Tuning an antibody against a fungal GSKIP domain

This site asks one binder to handle several kinds of chemistry at once. Charged and polar helix side chains lie beside a strand with exposed backbone, and there are hydrophobic patches nearby. Burying a polar group costs it its water, so the binder has to offer a well-placed partner in return.

The target is a GSKIP domain-containing protein from Auriculariales sp. MPI-PUGE-AT-0066, possibly just one domain of it: MSNPTFYRDELNRSLDEQASRVQSFVLTTSGISHAEARITTLEAYQLHVRVTVGGYEVLEINPPKDTDHFETLDDLLTARSPAYVEAGMSLLFAKLEQLRAEQKVSDEMHKDGAP

The starting binder is an antibody Fv: VH: EVQLVESGGVLVKPGGSLKLSCAASGFIFSLYAMSWVRQTPEKRLEWVATINKLGTSSYYTDDVKGRFTVSRDNARNNLFLQMSHLRSEDTGIYYCSRLQGNRGYAFWGRGTTLTVSS VL: DIQMTQSPTSLSVSVGETVTITCRISENFYEAVAWYQQKEGKSPQLLVYAADYLADGVPSRFSGSGSGTQYSLKINSLQSEDFGNYYCQHSDDLKSTFGGGTKVEIK

In silico complex, binder last:
Amino acid sequence: MSNPTFYRDELNRSLDEQASRVQSFVLTTSGISHAEARITTLEAYQLHVRVTVGGYEVLEINPPKDTDHFETLDDLLTARSPAYVEAGMSLLFAKLEQLRAEQKVSDEMHKDGAP
Amino acid sequence: EVQLVESGGVLVKPGGSLKLSCAASGFIFSLYAMSWVRQTPEKRLEWVATINKLGTSSYYTDDVKGRFTVSRDNARNNLFLQMSHLRSEDTGIYYCSRLQGNRGYAFWGRGTTLTVSS
Amino acid sequence: DIQMTQSPTSLSVSVGETVTITCRISENFYEAVAWYQQKEGKSPQLLVYAADYLADGVPSRFSGSGSGTQYSLKINSLQSEDFGNYYCQHSDDLKSTFGGGTKVEIK
């Protein structure tokens, strides 16, 4: 059965997954075959994006052109926002530090336990 | 689990100054914009200020511009609101909240009460 | 300047009734409307975001709707724990505006 909000829900989910790597976003318009959002990047400029069966694209202001299509939102933001990429690296480093700290705590607990 | 704990609210005379704090835990603080929202005695909610995740830009409601400054210490997971030239209409419960994408204010602290009265 | 008008200001209702609260925004080009519930003595809690998405853990008797300049929160078959204050909120980028609130109380 077709889901009349499929593209809106998918766009929202994709943006929510990347919410820590952009400044903000809002959903703008949607229909049965597309959804659109405005993304404010960490550089503080705005991207107007659309998702369809053909993938993700940036909507240019004048004239509108679909010259850049991206398979995923991650590809689009990687291509258009250097700070998005930097935030991803910082997120990776923070996650690795968290895992290292968790391993240290686990090792200390086992060290204090039985031989 | 996300936790936000506000502190510093007290009774202050009009014209006075005060700094509120919000201690954050249970998430990577530096990845989120943070806001202060206040609730008046009449139970109205009013957005006060927002600071972006890096602390490089801040935004204020018109009523507090020039009097309030929001800041953050990402190394210590703290959000601050420095207030000066306090007025009786600044009286209320001050909440800090974490912004996440388009979800608005999904996480709120318990609030700290500021009373501005002679 | 965004102005939000929330109505009604208060409702006196019984358990089992259906409640609708409306929020009108002076101008809006985005679906960045959220709804909050605040019970006496507690912090506000997010119910709905982006006009019609339920926040995690919110019962399905709550629903949001609307677009453009008019939005609604609906509570089907109101329960005793649903009494309290309700607020709509619009955000644009990192700025925000709240509606005036609606008190929902026992009839």

HC and LC mark the binder's heavy and light chains, numbered sequentially rather than by an antibody scheme. All structures and outcomes here come from computation, and none has been measured. Each round is compared with the incumbent, the best design so far.

Round one is LC E31G/A32N in CDR-L1. E31 forms a salt bridge with target R8 and a backbone-to-backbone hydrogen bond with L27, while A32 packs on target V26. Predicted affinity rises, and the pair is carried forward. G31 only grazes V26, but N32 keeps the packing and hydrogen bonds to the backbone of target F25. Neighbouring LC Y30 also rearranges its contacts. An amide suits exposed strand backbone, though the gain cannot be assigned to either mutation alone.

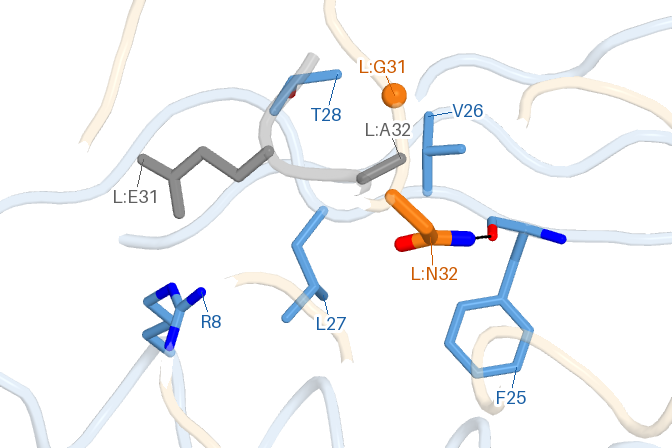
LC E31G/A32N near target R8 and F25 to T28, with old side chains gray, new ones orange and target residues blue. Each close-up shows one of several predicted models, with close polar atoms joined by dashes; only those that persist from model to model count as bonds in the text.

Round two tries LC N32Q, lengthening the side chain that bonds to target F25 and packs on V26. The variant is predicted to bind worse. Q32 hardly reaches either residue, and the backbone hydrogen bond from LC A50 to target R8 goes too. The extra methylene probably puts the amide out of register.

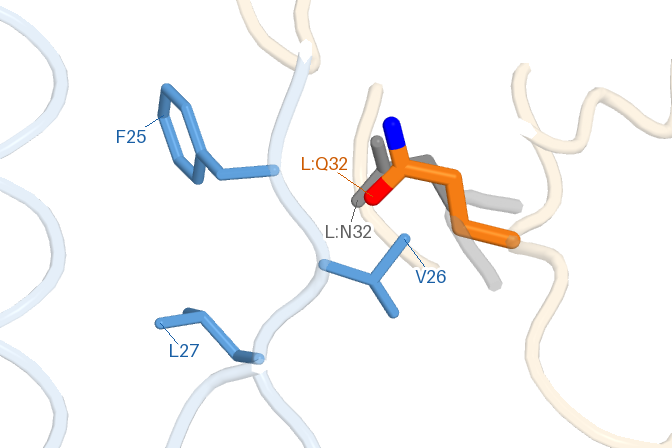
LC N32Q beside target F25, V26 and L27.

Next is LC Y53P in CDR-L2, where the tyrosine hydrogen bonds to target R8 and D9 and packs on R8 and N12. Predicted affinity falls sharply. Proline makes no steady contact, the pose shifts, and LC N32 loses its bond to target F25. Losing both ring and hydroxyl is the likely cause, and proline may also distort the loop.

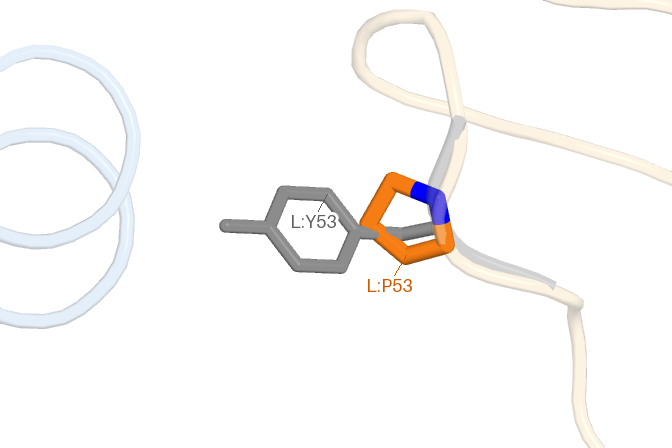
LC Y53P, with the old binder laid onto the new pose and no target residue close enough to draw.

Round four combines LC Y49F/Y53M. Framework residue Y49 just brushes target N12, while Y53 holds R8, D9 and N12. This design is predicted to bind far worse and has no reliable pose. Methionine cannot reproduce the hydroxyl's bonds, which may matter, but Y49F could contribute as well.

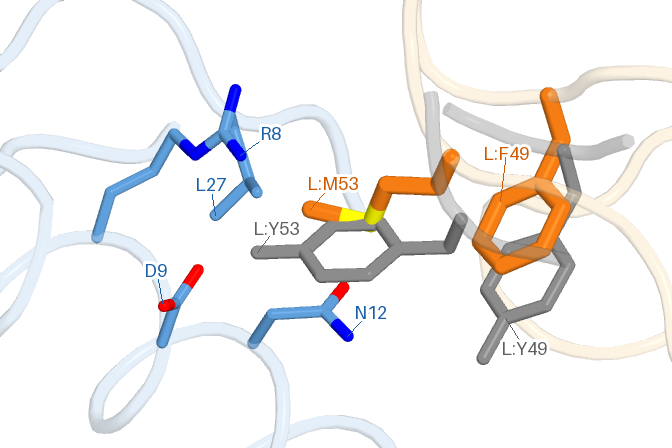
LC Y49F/Y53M with target R8, D9, N12 and L27.

LC N32S then shortens the residue facing target V26 and the F25 backbone. Predicted affinity drops steeply, and the complex cannot be placed with confidence. Since glutamine also loses ground, the position seems to need asparagine's particular reach and geometry, beyond simple polarity.

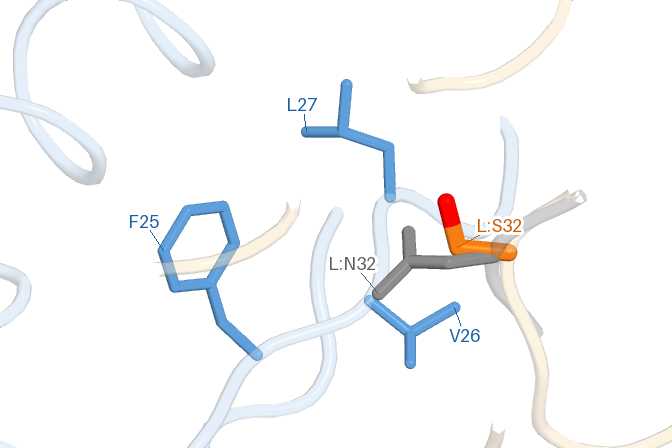
LC N32S next to target F25, V26 and L27.

Round six is LC Y30T in CDR-L1. In the incumbent, Y30 packs on target T28 and T29 and makes a backbone hydrogen bond to R38. The mutant is predicted to bind better and becomes the incumbent. T30 packs on target V26 and R38 instead. A compact, branched side chain may sit more comfortably against these strands, although the contacts alone do not explain the gain.

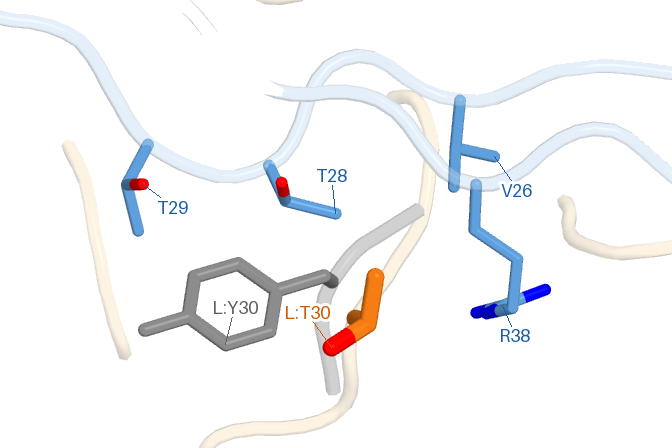
LC Y30T among target V26, T28, T29 and R38.

LC Y53E puts an acid in place of the ring that contacts target R8, D9 and N12. The predicted loss of affinity is large, and no dependable pose emerges. Glutamate could in principle pair with R8, but it would also lie near acidic D9 and offers no flat packing surface.

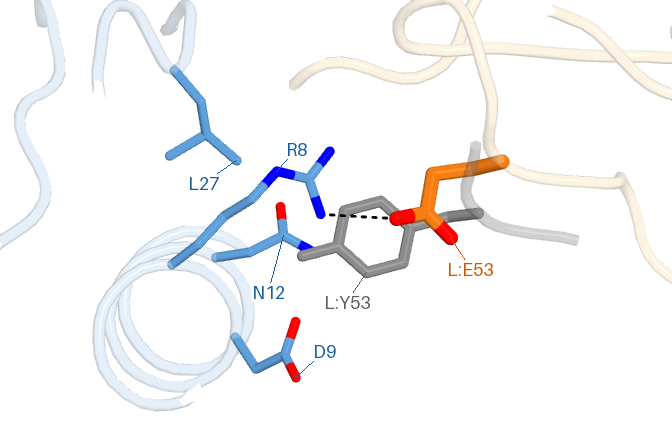
LC Y53E with target R8, D9, N12 and L27.

Round eight is HC Y59Q/LC D92Y. HC Y59, in CDR-H2, hydrogen bonds to target Q23, and LC D92, in CDR-L3, forms a salt bridge with target R38. Predicted affinity is essentially unchanged, so the incumbent stays. Q59 has no stable contact and Y92 only skims R38, while LC T30 picks up target T28 and LC Y53 picks up L27. Either the lost bonds are worth little or these adjustments offset them.

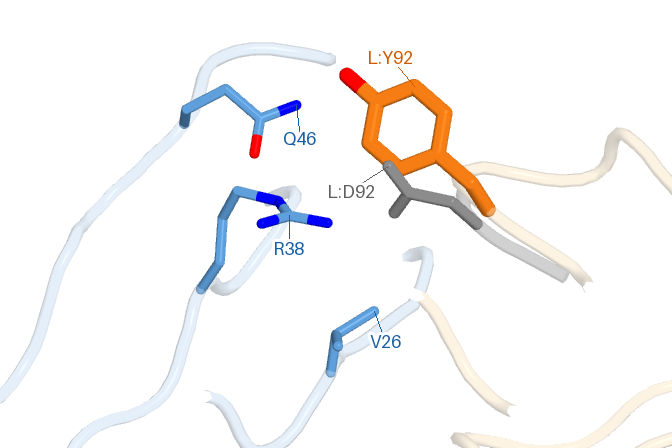
LC D92Y near target V26, R38 and Q46.

Round nine tests HC N102T in CDR-H3, where asparagine hydrogen bonds to target N12 and packs on F25. It is predicted to bind much worse. Threonine keeps the F25 packing but loses the N12 bond, suggesting that the amide's reach to the helix is what counts.

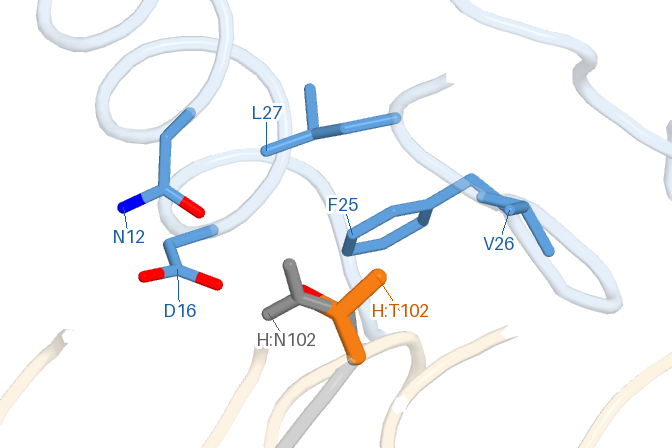
HC N102T with target N12, D16, F25, V26 and L27.

HC N102Q/LC Y49N alters that same partner of target N12 and F25, along with the tyrosine that lightly touches N12. Predicted affinity falls a long way, leaving no trustworthy pose. A longer amide may fit poorly, but the effects of the two mutations cannot be separated.

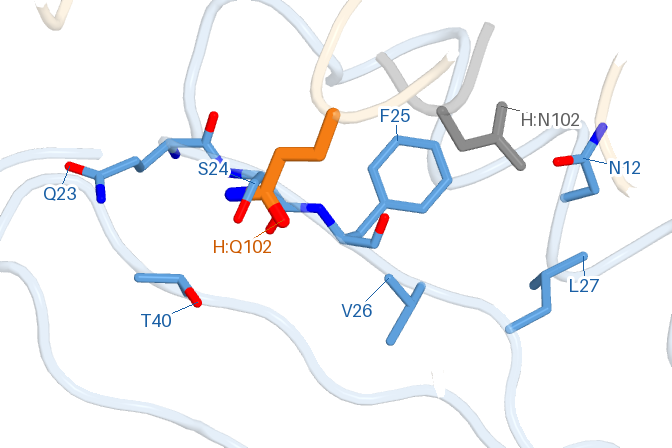
HC N102Q laid onto the earlier design's pose, near target N12, Q23 to L27 and T40.

HC G101T adds a side chain to a CDR-H3 glycine that has only glancing contact with target A19 and F25. Predicted affinity falls. T101 does pack on F25, so the new contact does not account for the result. The loop may need glycine's backbone freedom.

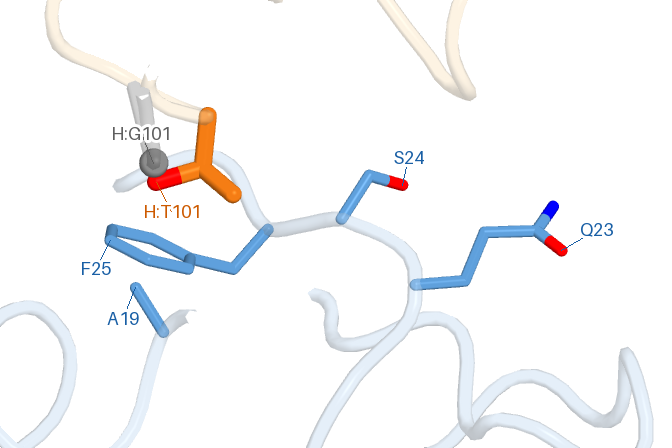
HC G101T beside target A19, Q23, S24 and F25.

Round twelve is HC K53Y in CDR-H2. The lysine hydrogen bonds to the backbone of target S20 and packs on L42. Predicted affinity rises, and this becomes the incumbent. Tyrosine gives up the bond but keeps L42, while in CDR-H1, HC I28 gains packing on target L91 and A94, and HC L31 on A87. Replacing a charge with a ring plausibly lets the heavy chain settle against this hydrophobic patch.

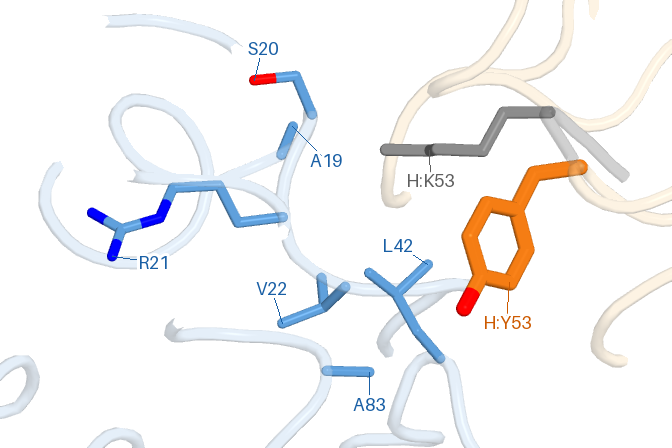
HC K53Y with target A19 to V22, L42 and A83.

LC D92W replaces the salt bridge partner of target R38 with a bulky aromatic. The design is predicted to bind worse. W92 finds no lasting contact, and LC D93 stops packing on target Q23. Given the neutral round containing D92Y, the bridge looks useful but not indispensable, and tryptophan's size may add a penalty.

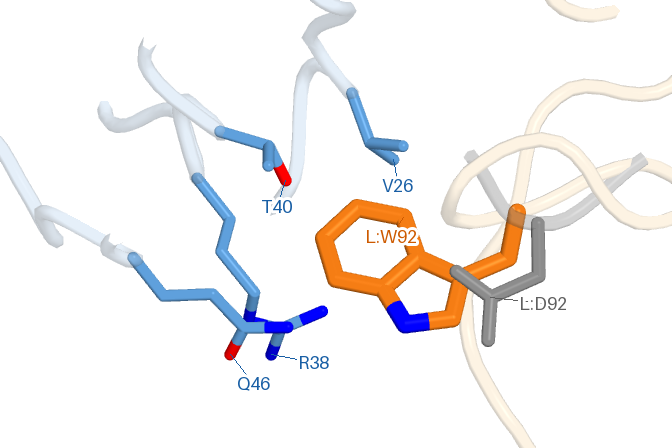
LC D92W near target V26, R38, T40 and Q46.

Round fourteen is LC Y53R, at a tyrosine that bonds to target R8 and D9 and packs on R8, N12 and now L27. Predicted affinity goes down. Arginine forms a salt bridge with D9 and packs on N12, but brings positive charge close to R8. With opposite target charges side by side, either charge on the binder probably meets some repulsion.

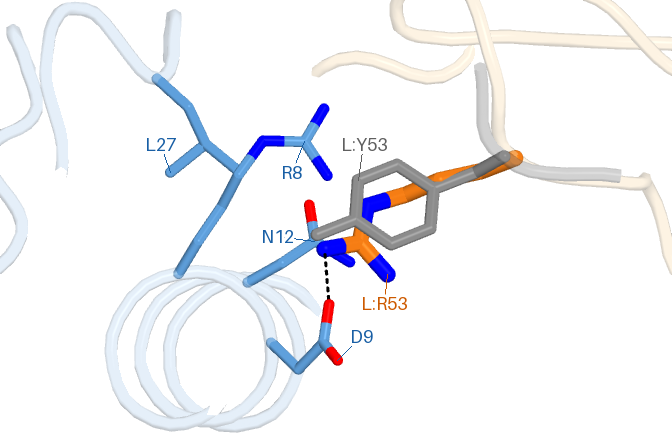
LC Y53R facing target R8, D9, N12 and L27.

Round fifteen pairs LC G31S/Y53W. G31 grazes target V26, and Y53 has the same hold on R8, D9, N12 and L27. The pair is predicted to bind worse. S31 still only grazes V26, while W53 packs on D9 and N12 without the hydrogen bonds. That fits a need for tyrosine's hydroxyl, though G31S may share the blame.

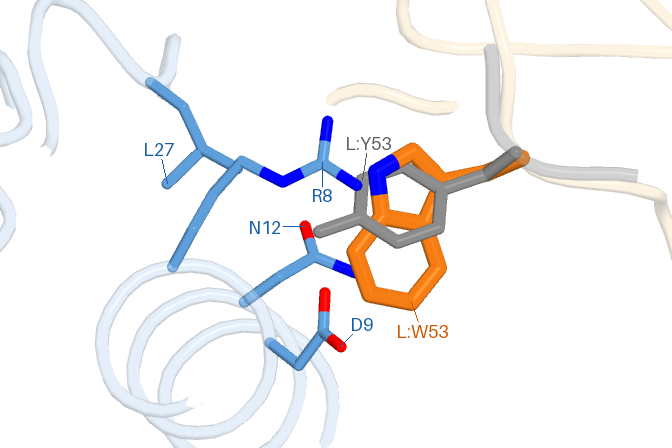
LC Y53W with target R8, D9, N12 and L27.

The best design overall comes from round twelve and carries LC Y30T/E31G/A32N and HC K53Y. It has a confidently modelled interface and is predicted to bind far better than the start: VH: EVQLVESGGVLVKPGGSLKLSCAASGFIFSLYAMSWVRQTPEKRLEWVATINYLGTSSYYTDDVKGRFTVSRDNARNNLFLQMSHLRSEDTGIYYCSRLQGNRGYAFWGRGTTLTVSS VL: DIQMTQSPTSLSVSVGETVTITCRISENFTGNVAWYQQKEGKSPQLLVYAADYLADGVPSRFSGSGSGTQYSLKINSLQSEDFGNYYCQHSDDLKSTFGGGTKVEIK

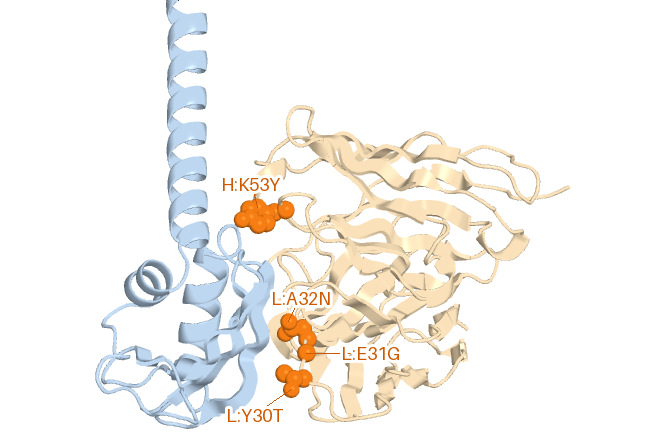
The whole final complex, with the target pale blue, the binder pale orange and side chains that differ from the start as orange spheres.

For this target, the predictions favor neutral side chains with precisely placed polar groups: tyrosine at LC 53 for target R8 and D9, asparagine at LC 32 for the F25 backbone, and asparagine at HC 102 for N12. Around them sit salt bridges from HC R103 to target D16, LC D52 to R8 and LC D92 to R38, though only the last was probed. They also favor threonine at LC 30, glycine at HC 101, and tyrosine at HC 53 against target L42, with HC I28 and L31 covering the hydrophobic helix around L91. They argue against charge or proline at LC 53, resizing either asparagine, and tryptophan at LC 92.